Biochemist: The target is a transcriptional activator from Methanobrevibacter, possibly a single domain of it: MQIQDKIIPDQKIAVINYKGPISDLEVLLSKLMDWVETEEIKTIGEPFIIYYSPRHSVNQGDAVFDVGIAIEGNAQAKDIIKTADLFEHGVLSGIHEGSIDNILDSYDTMVKVAQENNYDIIGSPTEVLVKNIHNADSEEEYITEIRLPIIKM

The starting nanobody, numbered sequentially along its chain, is: EVQLLESGGGEVQPGGSLRLSCAASGFTFSRSIMSWYRQAPGKQREWVSTILFNGGTKYAESVKGRFTISRDNAKNTLYLQMSSLRAEDTAVYYCARLLNLYRSSELDNADVWGQGTLVTVKP

Predicted structure:
């Protein structure tokens, strides 16, 4: 697993803030990407999910998460899609390859690396969908970047 | 119980200075993102400034160069040093804790608010 620390710069983002079933994630992602295409929004990087509730420790109907993407320029909010300014911050970045079914093993590895480097994990994780159902032929080709917000102790 | 309490507001002449304080309790202040907002009479609440866990600062364009946000993690206190005050700075100033690493114009990403402190810049 490739793990590195890096700085995420200030970015404009489009985001859907959601509370509900985690199974709605694909519908929300599709709504966001349809808006990007229809409004001809220029994007930076891949869509991401910010988890405010733990992935596997909450009732499937009670998840709290954002679905988002970094954008260039000013875009007008529409329906459930809001625009926001993401602040510059440090992260521990880890690349998870393959199905998300075993992603908790990648999280465990990253937490150990943070501990070894005296990093303090200070926020909700972000999962960047580098390769997913929309651009991969199988779950085995999925690539997910896990970002844990950190400060050095 | 999470609480934020602003102080330091008052009346000041144009060009004057004022320092606002926000006392925080009931959470780990040093791991929080803290912001100042303000609301002028008849206007929507607007973002003023944010300080991140690592001390990084951001400012609204209208206050950049005149206001300084800071924090004292040992005292669980957020500050806003205001200088070169203008009539348009008259507002109730609120401190807030942000839920996430971004701000939105709709203010729905702040989960704790203080009750506010009034700053009046005389005409």
């Amino acid at each position: 697993m490739q793990i590195q620390d890096k700085i995420i710069p200030d970015q404009k983002i489009a985001v859907i803030n959601y509370k509900g079933p985690i199974s709605d994630l694909e519908v929300l992602l599709s709504k966001l990407m349809d808006w990007v295409e229809t409004e001809e929004i220029k994007t930076i990087g891949e869509p991401f999910i910010i988890y405010y509730s733990p992935r596997h420790s909450v009732n499937q109907g009670d998840a709290v998460f954002d679905v988002g993407i970094a954008i260039e320029g000013n875009a007008q909010a529409k329906d459930i899609i809001k625009t926001a300014d993401l602040f510059e911050h440090g992260v521990l970045s880890g690349i998870h390859e393959g199905s998300i079914d075993n992603i908790l093993d990648s999280y465990d590895t990253m937490v150990k690396v943070a501990q070894e480097n005296n990093y303090d994990i200070i926020g909700s994780p972000t999962e960047v969908l580098v390769k997913n159902i929309h651009n991969a032929d199988s779950e085995e080709e999925y690539i997910t970047e896990i970002r844990l917000p950190i400060i050095k102790m | 119980e999470v609480q934020l309490l602003e102080s330091g507001g008052g009346e000041v002449q144009p060009g004057g200075s004022l320092r606002l304080s926000c006392a925080a309790s009931g959470f780990t202040f040093s791991r929080s993102i803290m912001s100042w907002y303000r609301q002028a009479p008849g206007k929507q609440r607007e973002w003023v400034s944010t300080i991140l866990f690592n001390g990084g600062t951001k400012y609204a364009e209208s206050v950049k160069g005149r206001f300084t946000i800071s924090r004292d993690n040992a005292k669980n206190t957020l500050y806003l040093q205001m200088s070169s005050l203008r009539a348009e700075d008259t507002a109730v100033y609120y401190c807030a804790r942000l839920l996430n690493l971004y701000r939105s114009s709709e203010l729905d990403n702040a989960d704790v608010w203080g009750q506010g402190t009034l700053v009046t810049v005389k005409p």

Structural biologist: Every statement about binding, like every structure, comes from prediction rather than measurement.

Biochemist: The first nanobody mutant changes tyrosine 102 to leucine and glutamate 106 to alanine, both in the CDR3 loop. What do the original residues touch?

Structural biologist: Tyr102 lies against the target's Ile13, Val15, Ala84 and Leu86 and hydrogen-bonds to its Asp66, while Glu106 rests on target Lys82. With both replaced, predicted affinity is far lower, and no reliable binding pose emerges. I suspect the lost aromatic ring, but this pair cannot separate the effects.

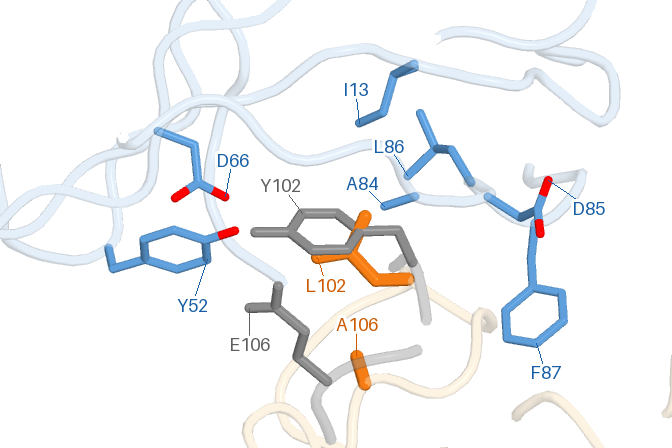
Tyrosine 102 to leucine and glutamate 106 to alanine, with old side chains gray, new ones orange, and target residues, including Ile13, Asp66 and Leu86, blue. Each close-up shows one of several predicted models, with close polar atoms joined by dashes; only those that persist from model to model count as bonds in the text.

Biochemist: What about arginine 103 to phenylalanine with serine 104 to threonine?

Structural biologist: Arg103 holds target Asp85 through a backbone hydrogen bond and a salt bridge, and leans on target Phe87. Ser104 touches target Ala84. Computed binding goes down, and the model cannot place the nanobody with confidence. Losing the charge pair may contribute, though either replacement could be responsible.

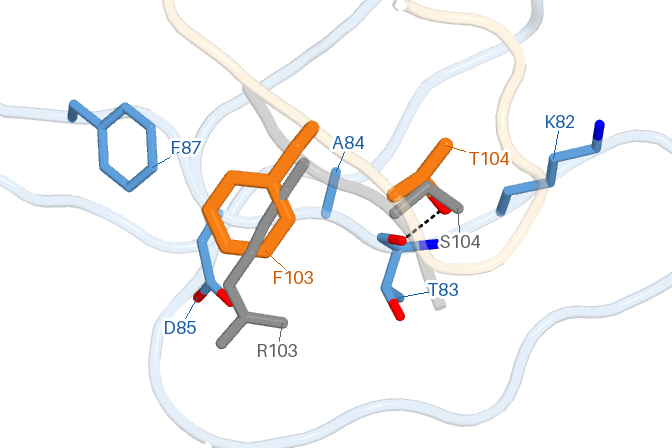
Arginine 103 to phenylalanine and serine 104 to threonine, with target Ala84, Asp85 and Phe87.

Biochemist: And lysine 58 to tyrosine, in CDR2?

Structural biologist: Lys58 forms a salt bridge with the target's Asp10 and contacts its Phe87. The modelled interaction gets much stronger, so this mutant becomes the incumbent, the design to beat. Tyrosine touches both residues, hydrogen-bonding to Asp10 and to the backbone of target Glu88. Elsewhere, binder Leu107 gains contact with target Asn17. A broad ring with a polar tip probably suits this mixed surface better than a flexible charged chain.

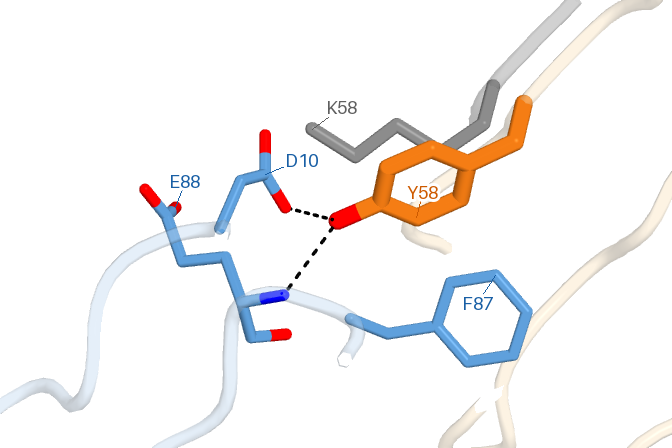
Lysine 58 to tyrosine, with target Asp10, Phe87 and Glu88.

Biochemist: With Tyr58 in place, what does arginine 103 to valine do?

Structural biologist: Arg103 still pairs with target Asp85 and touches target Phe87. The mutant is less likely to bind, by the model. Valine keeps the backbone hydrogen bond and the Phe87 contact, but the salt bridge goes, and binder Leu98 loses touch with Phe87. That suggests the positive charge is useful.

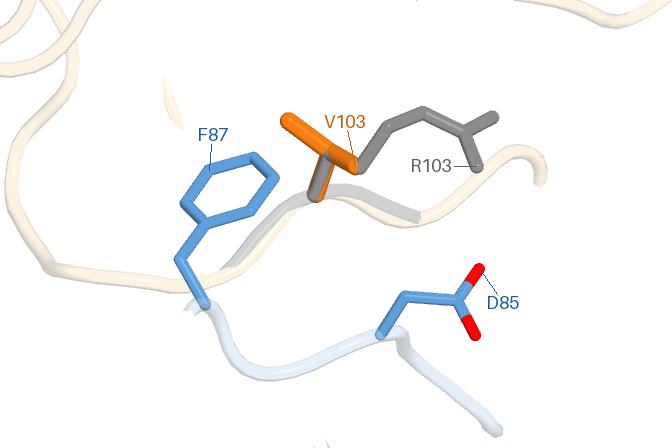
Arginine 103 to valine, beside target Asp85 and Phe87.

Biochemist: How does tyrosine 102 to histidine fare?

Structural biologist: The incumbent's tyrosine sits among the target's Ile13, Ala84 and Leu86, hydrogen-bonded to its Asp66. Computed binding goes down sharply, leaving no dependable pose. Histidine is aromatic too, but smaller and more polar, so it may be unable to cover the hydrophobic patch while reaching Asp66.

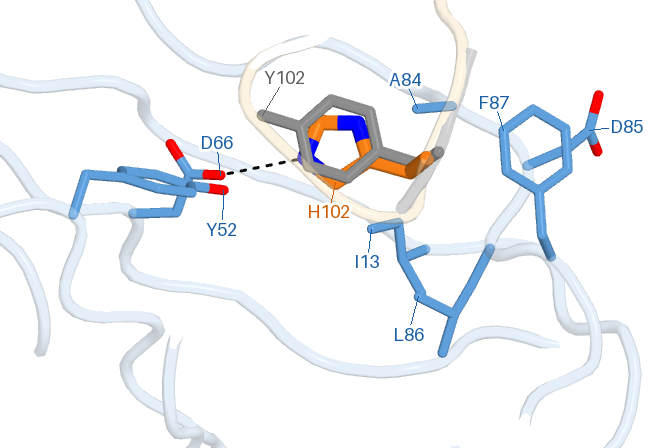
Tyrosine 102 to histidine, with target Ile13, Asp66, Ala84 and Leu86.

Biochemist: And tyrosine 102 to arginine?

Structural biologist: The same packing and the hydrogen bond to target Asp66 are at stake. The predicted effect is strongly negative. There is no trustworthy structure to inspect, but apparently offering the aspartate a positive charge cannot make up for the ring.

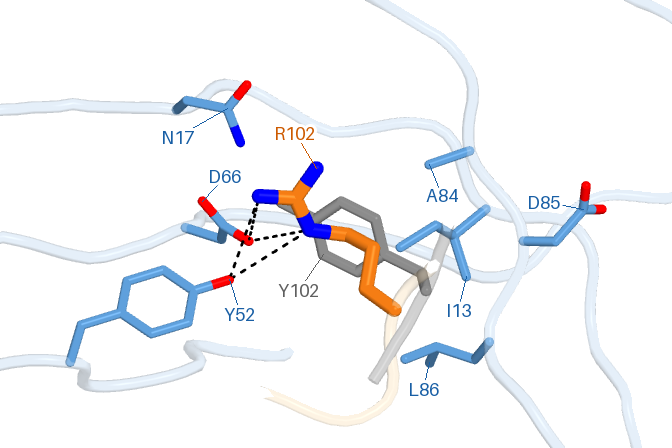
Tyrosine 102 to arginine, with target Ile13, Asn17, Asp66 and Leu86.

Biochemist: What happens with leucine 99 to proline, also in CDR3?

Structural biologist: Leu99 only grazes target Tyr52. Predicted affinity is higher, and Pro99 joins the incumbent. Proline makes just as little contact, so the interface doesn't explain the gain. Its restricted backbone might favor the loop's bound shape.

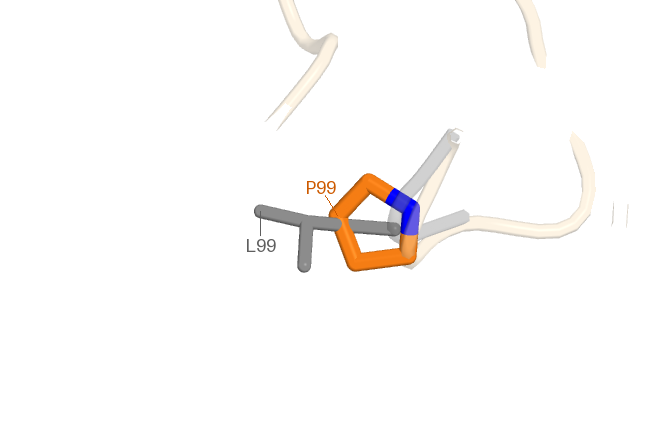
Leucine 99 to proline, with no target residue near enough to draw.

Biochemist: What about leucine 101 to proline?

Structural biologist: Leu101 nestles against the target's His89 and Pro149, and its backbone hydrogen-bonds to that of target Phe87. By the model, this mutant is far less likely to bind, and its placement is uncertain. Proline lacks an amide hydrogen and constrains the chain, so it plausibly disrupts that backbone pairing.

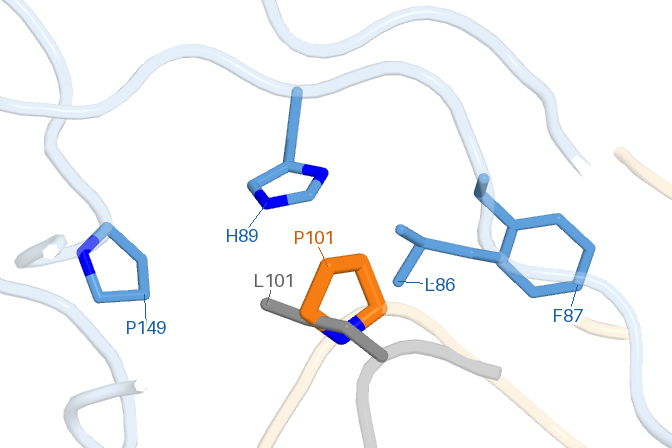
Leucine 101 to proline, with target Phe87, His89 and Pro149.

Biochemist: Back at position 99, how does proline 99 to phenylalanine compare?

Structural biologist: Pro99 hardly reaches target Tyr52. The modelled interaction gets weaker with the replacement. Phenylalanine does settle against Tyr52, but binder Tyr102 loses contact with target Val15. I infer that loop shape matters more here than added contact.

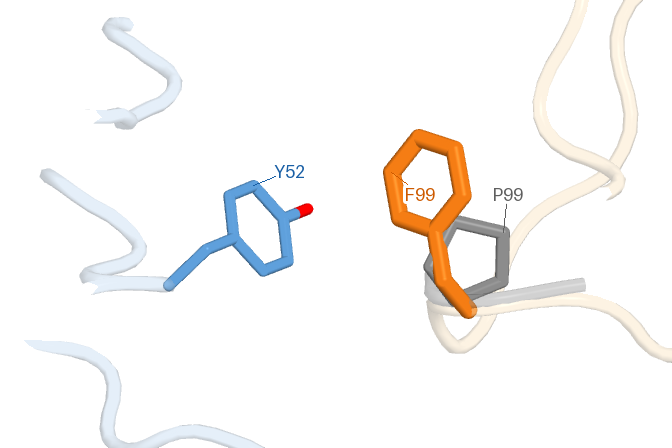
Proline 99 to phenylalanine, beside target Tyr52.

Biochemist: And leucine 101 to phenylalanine?

Structural biologist: Leucine supplies the backbone bond to target Phe87 and the packing against target His89 and Pro149. Predicted affinity is lower. Phenylalanine preserves all of these, yet its neighbors shift: binder Asn100 meets target Ile50, binder Tyr102 bonds to target Asn17, and binder Leu98 leaves Phe87. The larger ring may fit only by distorting the loop.

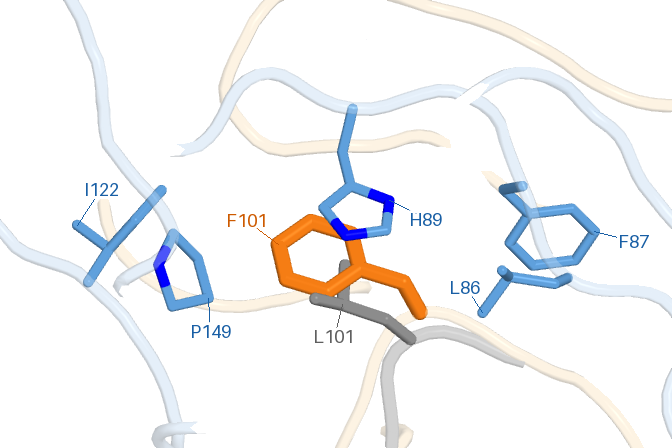
Leucine 101 to phenylalanine, with target Phe87, His89, Ile122 and Pro149.

Biochemist: What comes of asparagine 100 to glycine together with arginine 103 to isoleucine?

Structural biologist: Asn100 touches and hydrogen-bonds to target Tyr52, and Arg103 has its salt bridge to target Asp85. Together the replacements have a large negative predicted effect. Glycine scarcely meets Tyr52, while isoleucine keeps the backbone bond and the contact with target Phe87 but cannot pair charges. Binder Arg31, Tyr58 and Leu98 also lose contacts, so the disturbance seems to spread. This mutant alone cannot apportion the loss.

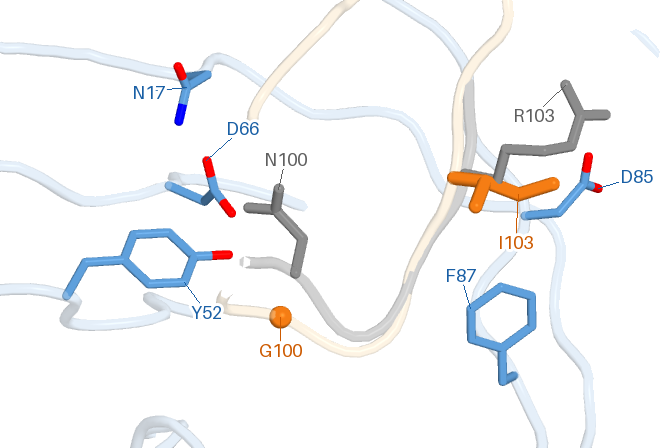
Asparagine 100 to glycine and arginine 103 to isoleucine, with target Tyr52, Asp85 and Phe87.

Biochemist: Over in CDR2, what does glycine 56 to serine do?

Structural biologist: Gly56 has no consistent contact with the target. Computed binding goes down. Serine has none either, but binder Tyr58 stops packing against target Asp10. Perhaps glycine permits a backbone turn that positions the tyrosine.

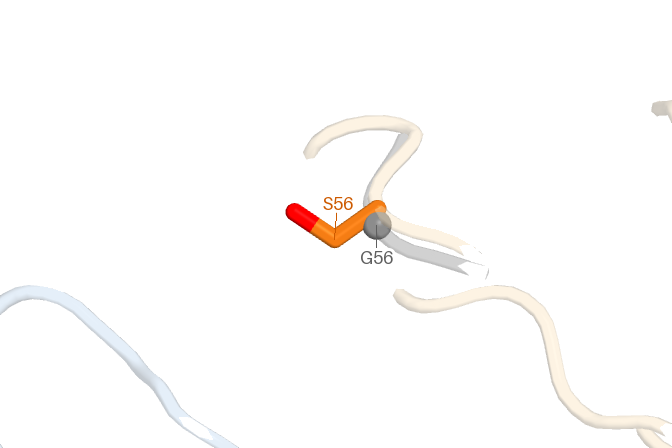
Glycine 56 to serine, with no target residue close enough to show.

Biochemist: And phenylalanine 53 to tryptophan, in the same loop?

Structural biologist: Phe53 rests on the target's Ile122 and Ile151. Predicted affinity is essentially unchanged, so the incumbent stays. Tryptophan touches the same isoleucines, suggesting that this patch accepts a larger ring without rewarding it.

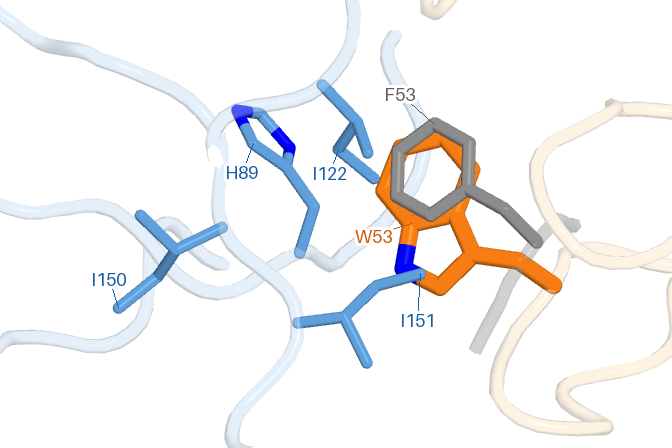
Phenylalanine 53 to tryptophan, with target His89, Ile122, Ile150 and Ile151.

Biochemist: What does asparagine 100 to glycine do by itself?

Structural biologist: Asn100 has its hydrogen bond and packing with target Tyr52. The modelled interaction gets weaker. Glycine merely brushes that ring, which probably accounts for the cost. The drop was larger when isoleucine also replaced Arg103, again pointing to the arginine's value.

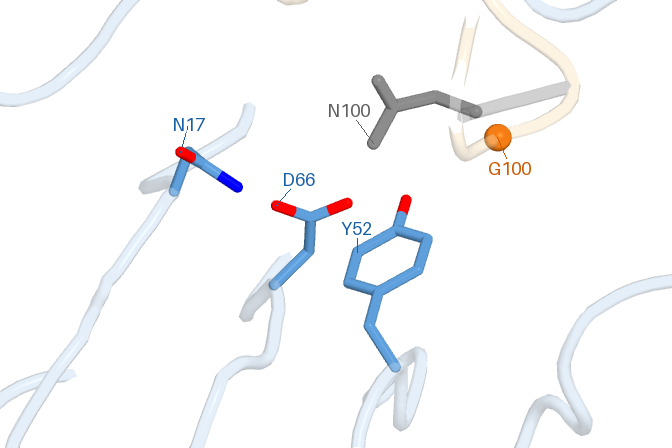
Asparagine 100 to glycine, with target Asn17, Tyr52 and Asp66.

Biochemist: And asparagine 100 to glycine combined with serine 104 to phenylalanine?

Structural biologist: Asn100 engages target Tyr52 as before, while Ser104 touches target Ala84 and hydrogen-bonds to the backbone of target Thr83. Computed binding goes up, and both replacements enter the incumbent. Gly100 still makes little contact, but Phe104 lies against the target's Val15 and Lys82, and binder Ser105 takes over hydrogen bonding to Thr83 from binder positions 104 and 106. Since glycine alone is unfavorable, phenylalanine appears to drive the gain, probably by covering nonpolar surface. Whether it needs the glycine is untested.

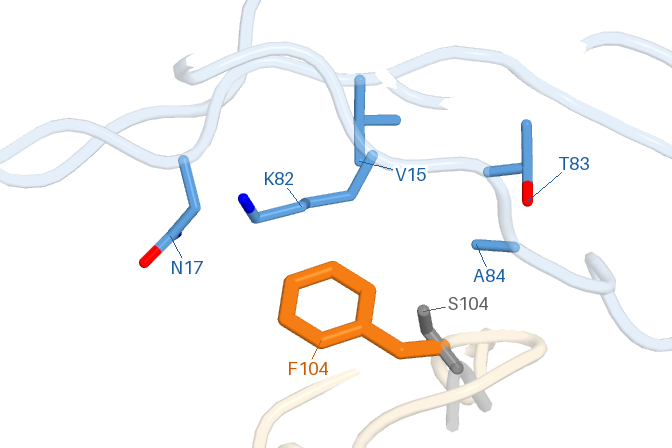
Serine 104 to phenylalanine, with target Val15, Lys82, Thr83 and Ala84.

Biochemist: On that background, what about tyrosine 102 to asparagine?

Structural biologist: Tyr102 now contacts the target's Ile13, Val15, Ile50, Ala84 and Leu86, and still bonds to its Asp66. Predicted affinity is much lower, with no convincing pose. Asparagine can form hydrogen bonds but is presumably too short and polar to fill this site.

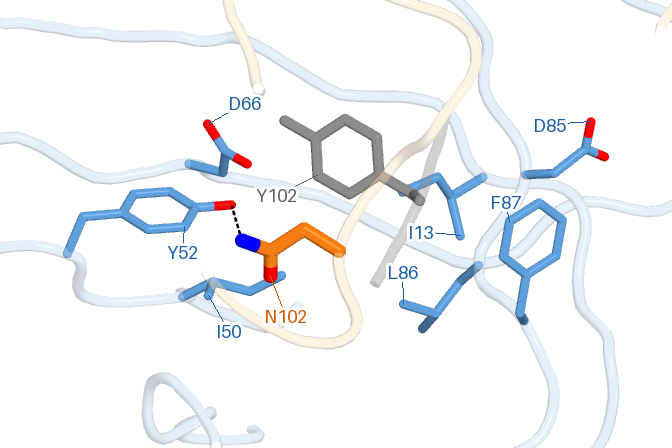
Tyrosine 102 to asparagine, with target Ile13, Ile50, Asp66 and Leu86.

Biochemist: Which design comes out best overall?

Structural biologist: The one carrying lysine 58 to tyrosine, leucine 99 to proline, asparagine 100 to glycine and serine 104 to phenylalanine. By the model, it is far more likely to bind than the starting nanobody, and its interface is confidently predicted. Its sequence is: EVQLLESGGGEVQPGGSLRLSCAASGFTFSRSIMSWYRQAPGKQREWVSTILFNGGTYYAESVKGRFTISRDNAKNTLYLQMSSLRAEDTAVYYCARLPGLYRFSELDNADVWGQGTLVTVKP

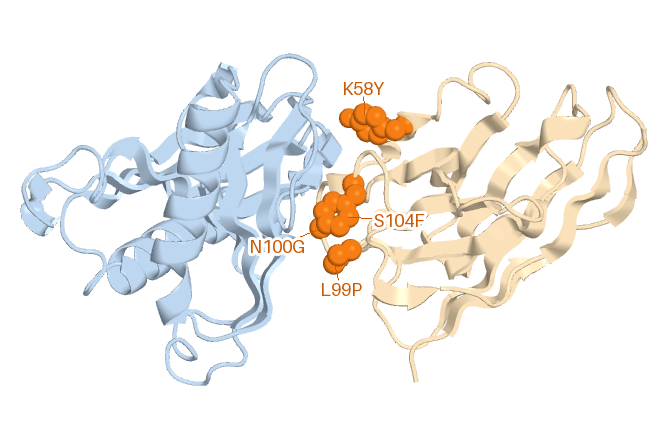
The whole final complex, with the target pale blue, the binder pale orange and side chains that differ from the start as orange spheres.

Biochemist: So what does this target want from a binder?

Structural biologist: The predictions favor a CDR3 that runs along target residues Thr83 to Phe87, pairing backbone to backbone through binder Leu101, Arg103 and Ser105. Its side chains then match the surrounding surface: leucine at 101 against target His89 and Pro149, tyrosine at 102 spanning the hydrophobic patch to target Asp66, arginine at 103 opposite target Asp85, and phenylalanine at 104 over target Val15 and Lys82.

In CDR2, they favor tyrosine at 58, which joins binder Thr50, Leu52 and Leu98 around target Phe87. Either phenylalanine or tryptophan serves at 53. In CDR1, Arg31 forms a salt bridge with target Asp120, though no mutant tests its worth. Pro99 and Gly56 are preferred despite little or no contact, possibly because they shape the binder's loops.

The predictions argue against replacing the binder's Tyr102, removing the charge at 103, putting proline or phenylalanine at 101, or placing phenylalanine at 99. Glycine at 100 comes out ahead only in the company of Phe104.